Designing a minibinder against a HicB family protein

How does a small protein grip a surface where greasy and charged side chains lie side by side? This site on a bacterial HicB family protein has helices bearing leucine, valine and alanine among acidic and basic residues, with loops alongside. A binder has to cover the nonpolar parts while leaving polar groups either a partner or access to water.

Target sequence: MVQYTLVQSPEVILTVPGKDSVKAREKAMDQLIELMDAGELPTELSDGFAPQQFIEVKEPIVNPSPDEDAVTQAVQILSNLATLKLKLQDSRAEALQVHAEIDILFSDEPVSEEEIASLKDGFKALKAYAQANLRFKEARKQAAEARGVLDRALNTADPEPKVSKKSEH

Starting binder, 78 residues with three helices: RRRRRRRLLRRIFRIFARSFIILFRIIRRRRRRGRDDREFRNLLRAEINLVFDPDDESDFRELQRIMRRLFRVFLRYR

Backbone model:
């Protein structure tokens, strides 16, 4: 099996039988066309895209080692944390909008029933922000081991000297 | 809107995990070709830091931009 990806959309992975060849790239193009027809492909591919523009993923992920499994699990934990971070950022924006509107309550003007209903939604937004903040902070704390796995992976990937004595000059 | 962002997020982190797996295999098989490993590692560190920094107000586009650069650097190591 050989795998291909795209510079424009690296998340698209096309898997075809055989080794990297013109024929394998044509099969990958057929799969790409099927994705386009299904509406699952990013629209930013240039006109006249050709099979030569596919990029081979030379190390297919098949039968991963225990170390590779640990990294995959750590990245999944990181993905959950990123989701919670996005939720926190969204709720913070809503909460700050409510904060900006609170000054109306301290004016001398009468408050309408519509404004009272709007305040109820505002406090709901403040509560949602507080809850999202707690969830993110707890998830971040629980993800500390996962970060350690990723940091160690990056240290193991340090460049190997070509010839150790020559590199030590 | 939220569902679309979550689908894109899952795709981004799938590529992120593959980048680590590929890096492991490159090192294990001694297929490294040059000093661009430092840029590759720095981009991976940037993505980790972006997610773990509670004060970072970077949006989803920054994650996508880092991932695209990461993959472009990796292609030079094939």
């Amino acid at each position: 099996m050989v795998q291909y990806t795209l510079v424009q959309s690296p998340e698209v992975i096309l898997t075809v039988p055989g080794k990297d060849s013109v024929k394998a790239r044509e099969k990958a193009m057929d799969q790409l066309i099927e994705l386009m027809d299904a509406g699952e492909l990013p629209t930013e591919l240039s006109d006249g895209f050709a099979p030569q523009q596919f990029i081979e993923v030379k190390e297919p992920i098949v039968n991963p080692s225990p170390d590779e499994d640990a990294v995959t699990q750590a990245v999944q934990i990181l993905s959950n944390l990123a989701t919670l971070k996005l939720k926190l950022q969204d709720s913070r924006a809503e909460a700050l909008q409510v904060h900006a509107e609170i000054d109306i309550l301290f004016s001398d003007e009468p408050v309408s029933e519509e404004e009272i209903a709007s305040l109820k939604d505002g406090f709901k937004a403040l509560k949602a922000y507080a809850q999202a903040n707690l969830r993110f902070k707890e998830a971040r704390k629980q993800a500390a081991e996962a970060r350690g796995v990723l940091d160690r992976a990056l240290n193991t990937a340090d460049p190997e000297p070509k010839v150790s004595k020559k590199s030590e000059h | 809107r939220r569902r679309r962002r979550r689908r894109l997020l899952r795709r981004i982190f799938r590529i992120f995990a593959r980048s680590f797996i590929i890096l492991f295999r490159i090192i294990r098989r001694r297929r490294r070709r040059g000093r661009d490993d430092r840029e590759f590692r720095n981009l991976l560190r940037a993505e980790i830091n972006l997610v773990f920094d509670p004060d970072d107000e970077s949006d989803f586009r920054e994650l996508q931009r880092i991932m695209r650069r990461l993959f472009r650097v990796f292609l030079r190591y094939r």

All structures and outcomes here are computed predictions, and none has been measured in an experiment. Each round edits the working design, meaning the best binder so far.

1. What is L50H+F52A predicted to do to binding? Decline, and by a lot, so the starting design stays. Binder F52 lay against target L78, L81, R140, A143 and R147, while binder L50 made a backbone hydrogen bond to target K85. The variant cannot be placed reliably on the target. Losing the large ring is a plausible cause, but L50H may share the blame.

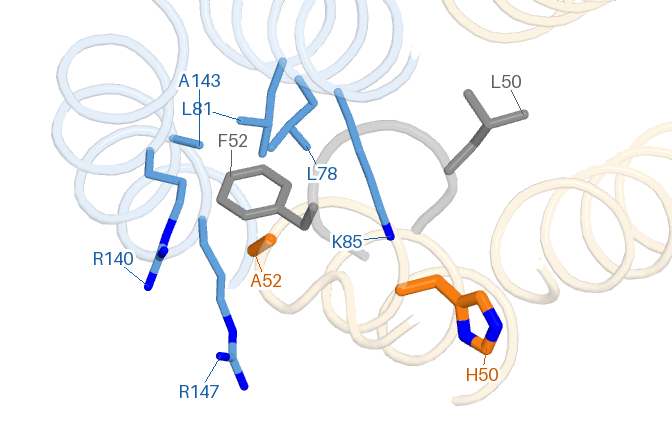
L50H+F52A is shown near target L78, L81, K85 and R147, with old side chains gray, new ones orange and target residues blue. In every panel, a dashed line is a polar contact in that particular model; the description keeps to bonds found in a majority of the models.

2. How does F20I+E57S stack up against the working design? Roughly level in predicted binding, and it is not kept. Binder F20 touched target V71, L150, A153 and L154, whereas the smaller I20 meets target V75 in a shifted pose. Serine gives up the salt bridge to target R92. New contacts, including a salt bridge from binder R6 to target D90, may offset these losses.

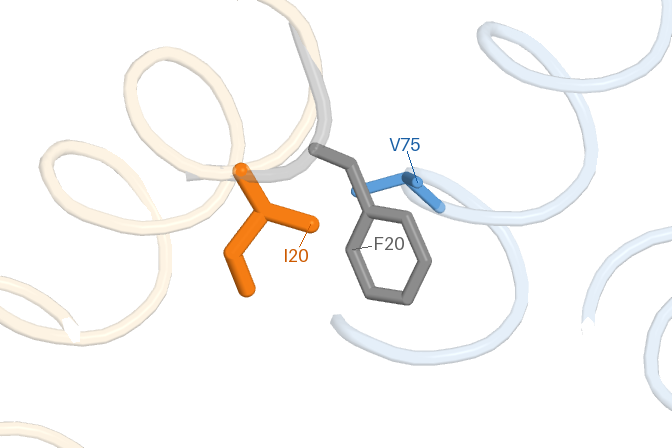
F20I is shown beside target V75, with the old binder laid onto the new pose.

3. Does L9R make the binder less sticky? Yes, far less in the prediction, and it is dropped. Binder L9 rested on target A82, T83 and L86, and with arginine there no dependable pose emerges. This largely nonpolar patch probably cannot accommodate a long, charged side chain.

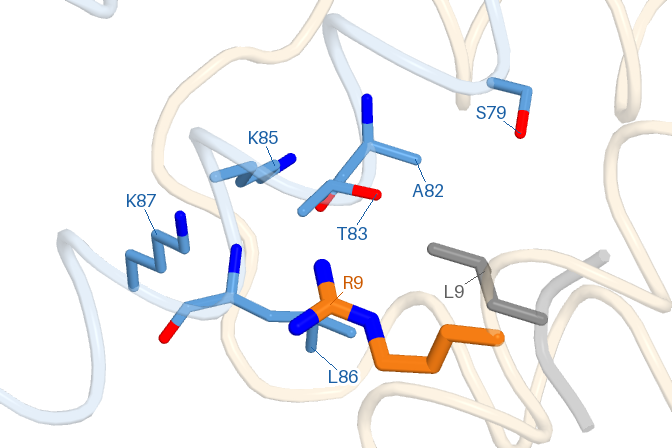
L9R is shown near target A82, T83 and L86, with the variant laid onto the earlier design's pose.

4. What verdict describes the modelled effect of I15F on binding? Improvement, a large one, and this becomes the working design. Both side chains touch P10 and E11 in a target loop, but the flat ring may cover the proline better. Nearby, binder R7 gains a salt bridge to target E40, binder R11 bonds to that residue's backbone, and binder L8 meets target P42.

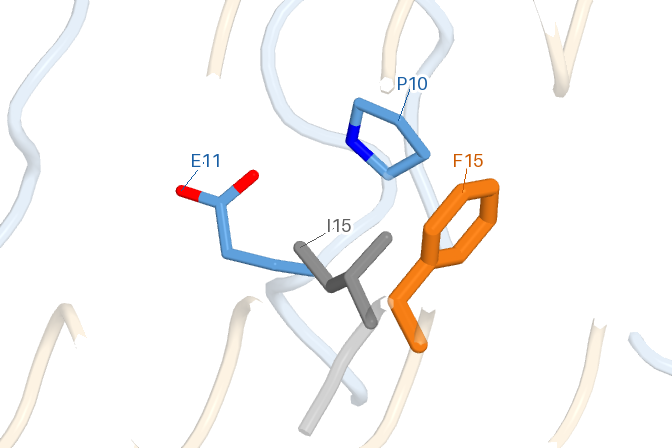
I15F is shown against target P10 and E11.

5. Where does D37M+P54L stand against the working design? Ahead of it in predicted binding, so both edits carry forward. In a binder loop, P54 touched target R140, while L54 lies against target A82. Leucine may suit that nonpolar spot and free the backbone from proline's constraint. Binder position 37 has no lasting target contact either way, but the two edits' contributions cannot be separated.

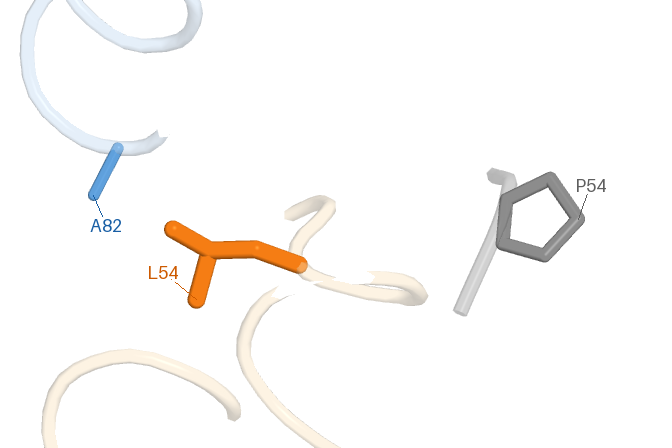
P54L is shown beside target A82, with the old binder laid onto the new pose.

6. Is the binder less sticky with Q64R+R68Q? No, it is predicted to be about equally sticky, and the working design stays. Binder Q64 only grazed target P42. Arginine settles against it, hydrogen bonds to target S9, T43 and the Q8 backbone, and pairs with target E11. Meanwhile binder position 68 loses most of its contact with target Q8 and P10, so gain and loss may cancel.

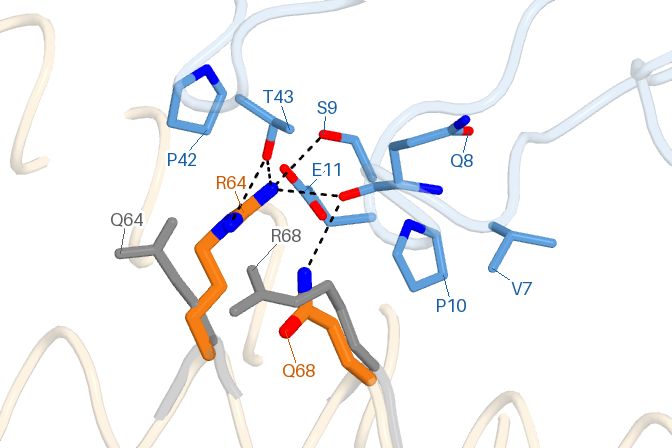
Q64R+R68Q is shown with target V7 through E11, P42 and T43.

7. What change in binding is expected from I48T? None, or close to it, and the edit is left behind. Binder I48 touched target L78, R147 and L150, and the smaller, more polar threonine keeps only L150. Salt bridges from binder D53 and D55 to target R140 and K85, respectively, appear and may compensate.

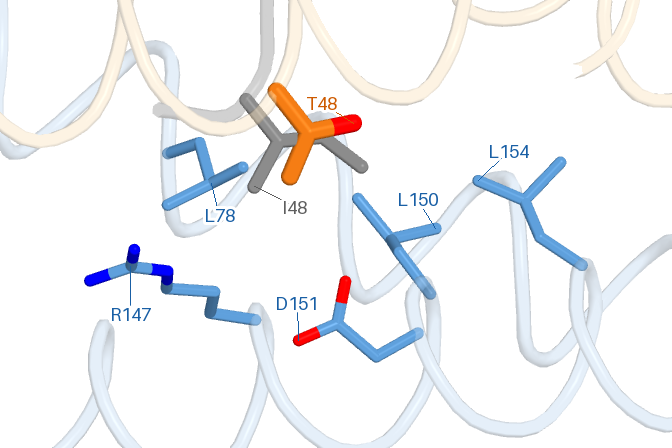
I48T is shown among target L78, R147, L150, D151 and L154.

8. How does R11L+I22F compare with the working design? It falls behind in computed binding and is discarded. Leucine at binder position 11 still touches target E11 but cannot make arginine's salt bridge to target E40. Binder position 22 holds no steady contact before or after. Either the lost charge pair or an exposed aromatic ring could be the cost.

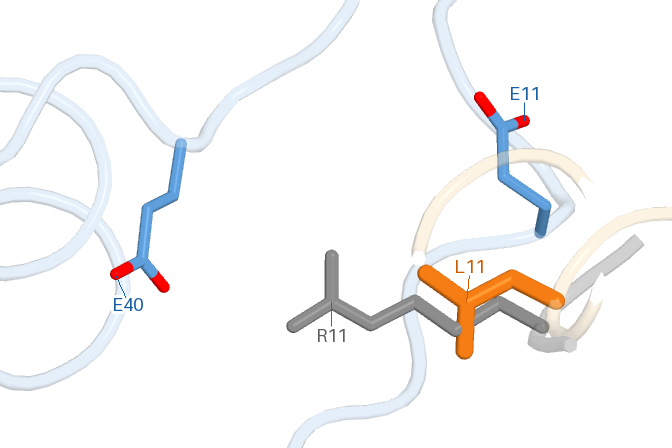
R11L is shown with target E11 and E40.

9. Does L23R+F60Q loosen the binder's hold? Yes, the predicted hold is far weaker, so neither edit stays. Binder L23 only brushed target L154, and R23, F60 and Q60 make no persistent target contact in this comparison. The pose shifts, and binder R2 loses its salt bridges to target D90 and E94. Contacts at the edited positions do not explain the drop, though the original nonpolar residues may support the binder's own fold.

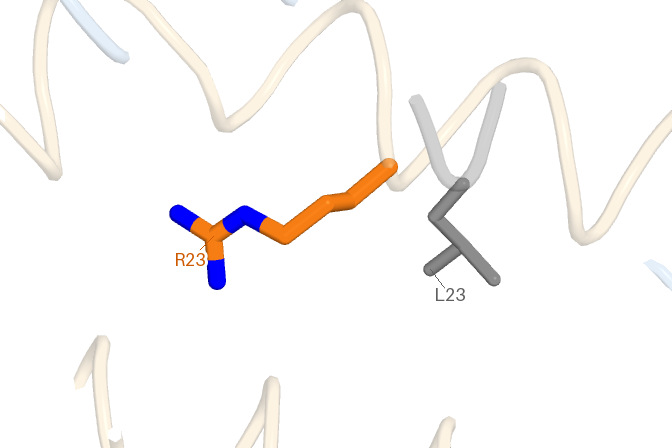
L23R is shown with the old binder laid onto the new pose and no target residue near enough to draw.

10. Which word sums up the predicted binding effect of R25M+I27L? Decline, and the working design stands. Binder R25 formed a salt bridge with target E68 and a hydrogen bond to the target V62 backbone. Methionine makes neither and leans on target P60. Binder position 27 touches target A157 with either side chain, so the lost polar bonds are the likelier cause, though this round does not isolate them.

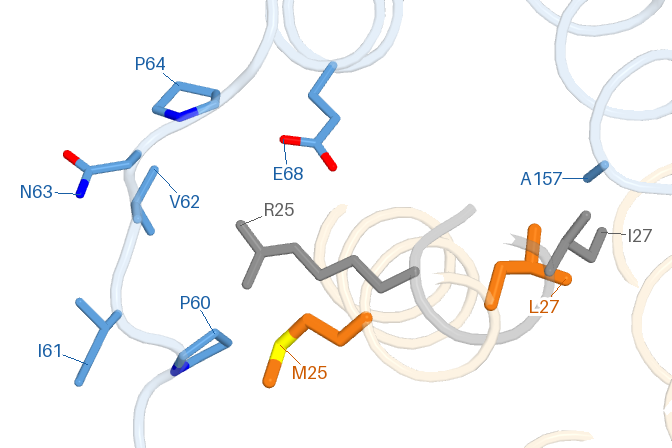
R25M+I27L is shown with target P60, V62, E68 and A157.

11. How does I12N+F52Y measure up to the working design? Behind it on modelled binding, and the pair is not kept. Binder Y52 retains much of the old ring's setting, including target L81, A143 and R147, but loses target L78 and A144. Binder I12 lightly touched target E11, and asparagine finds no stable partner on the target. Asparagine tends to weaken helices, which may matter here, but the contacts do not settle the cause.

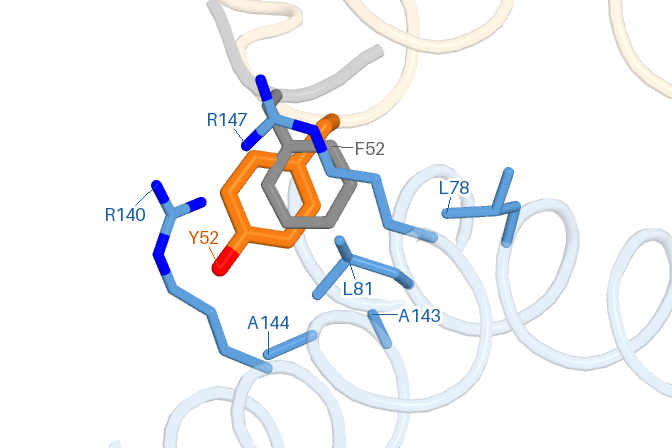
F52Y is shown among target L78, L81, R140, A143, A144 and R147.

12. With F52Y+R68Q, does the binder become less sticky? No, it is predicted to be stickier, and both edits join the working design. Binder Y52 leaves target L78 but lies against target L81, R140, A143, A144 and R147, a mixed setting that may suit a ring with a polar tip. Binder Q68 gives up target P10 and hydrogen bonds to the target Q8 backbone. Neither edit is tried alone, although this result casts suspicion on I12N in the previous round.

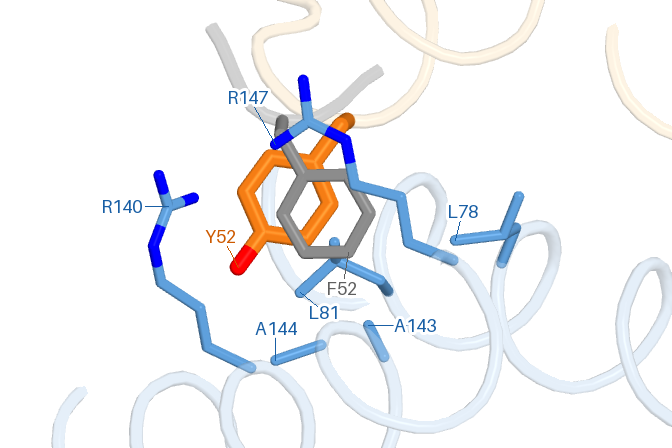
F52Y is shown with target L78, L81, R140, A143, A144 and R147 around it.

13. What is the computed binding consequence of Q64R by itself? Decline, so glutamine stays. In the current working design, binder Q64 hydrogen bonds to target S9, E11, T43 and the Q8 backbone. Arginine keeps only the T43 bond and touches target P42. It made richer contacts in round 6, which suggests that its fit depends on the surrounding design.

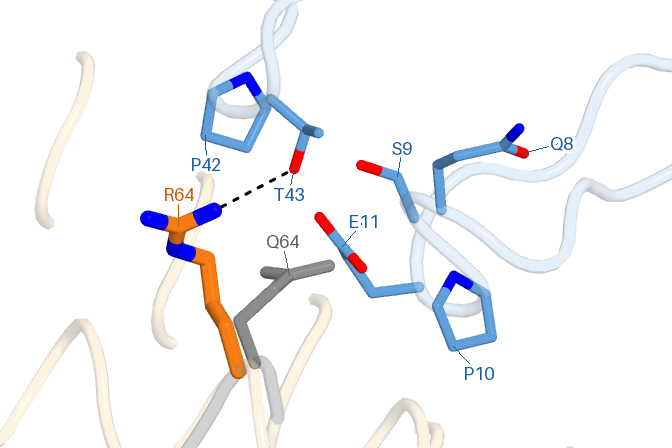
Q64R is shown with target Q8 through E11, P42 and T43.

14. How does R11L+L23Y fare against the working design? Roughly level in predicted binding, and it is not adopted. Binder position 11 again loses its salt bridge to target E40, along with contact with target V12. Binder Y23 rests on target L154, which leucine hardly reached, and binder R33 gains a salt bridge to target D158. These gains may balance the losses.

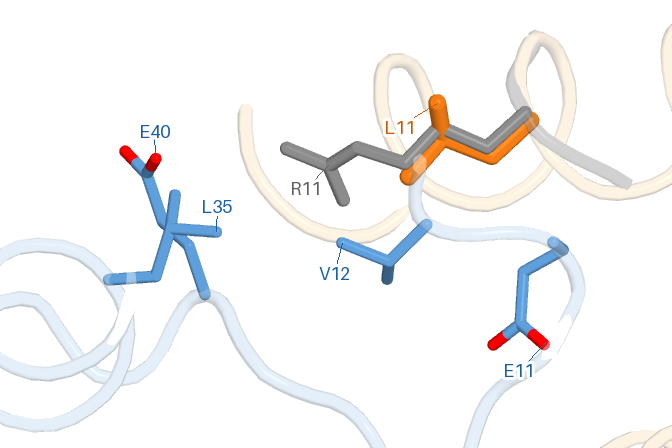
R11L is shown near target E11, V12, L35 and E40.

15. Does D55E cost the binder any stickiness? No, it is expected to stick about equally well, and the working design is unchanged. The longer glutamate in this binder loop keeps the backbone hydrogen bond to target Q89 and trades the other bond to Q89 for a salt bridge with target K85. Binder L54 loses its backbone bond to that lysine, so the exchange appears to be even.

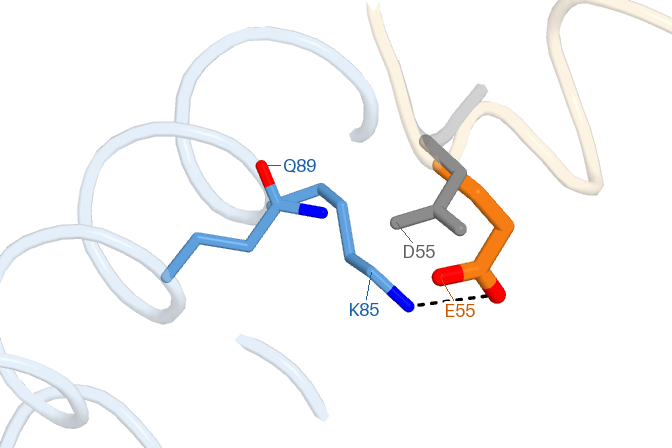
D55E is shown with target K85 and Q89.

Which design comes out best overall? The one from round 12, carrying I15F+D37M+F52Y+P54L+R68Q. It is predicted to bind far better than the start, and its interface is modelled with confidence.

Final sequence: RRRRRRRLLRRIFRFFARSFIILFRIIRRRRRRGRDMREFRNLLRAEINLVYDLDDESDFRELQRIMQRLFRVFLRYR

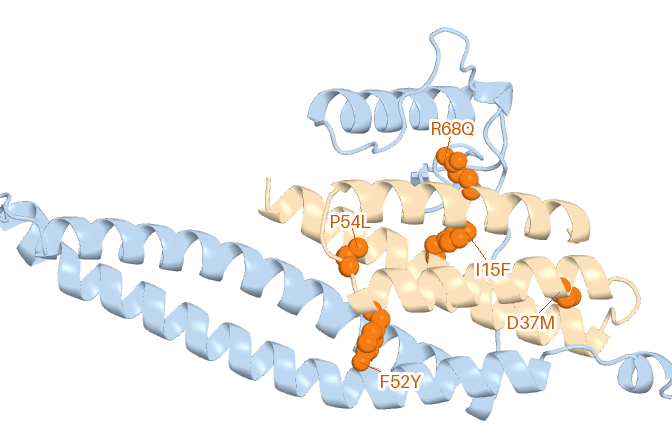
The whole final complex is shown with the target pale blue, the binder pale orange and side chains that differ from the start as orange spheres.

What does this target want from a binder? The predictions favor a nonpolar center. Binder L9 covers target A82 and L86, while binder F13, F16, F20 and F24 spread across a helical surface that includes target V71, V75, L78 and L154. They also favor aromatic rings at binder position 15, against target P10, and at position 52, among target L81, R140 and R147.

Around that center, the favored design has polar side chains with specific partners. Binder R2 pairs with target D90 and E94, binder R7 and R11 with target E40, binder R25 with target E68, and binder R41 with target D158. Glutamines at binder positions 64 and 68 hydrogen bond to the target loop around Q8. Binder positions 48 and 55 tolerate threonine and glutamate, respectively, without a predicted gain.

The predictions argue against arginine at binder position 9 and, in the final setting, at position 64. Less certainly, because those edits came in pairs, they discourage removing the ring at binder position 52, removing the charge at 25, or putting strongly polar residues at 12, 23 and 60, even where these make little contact with the target.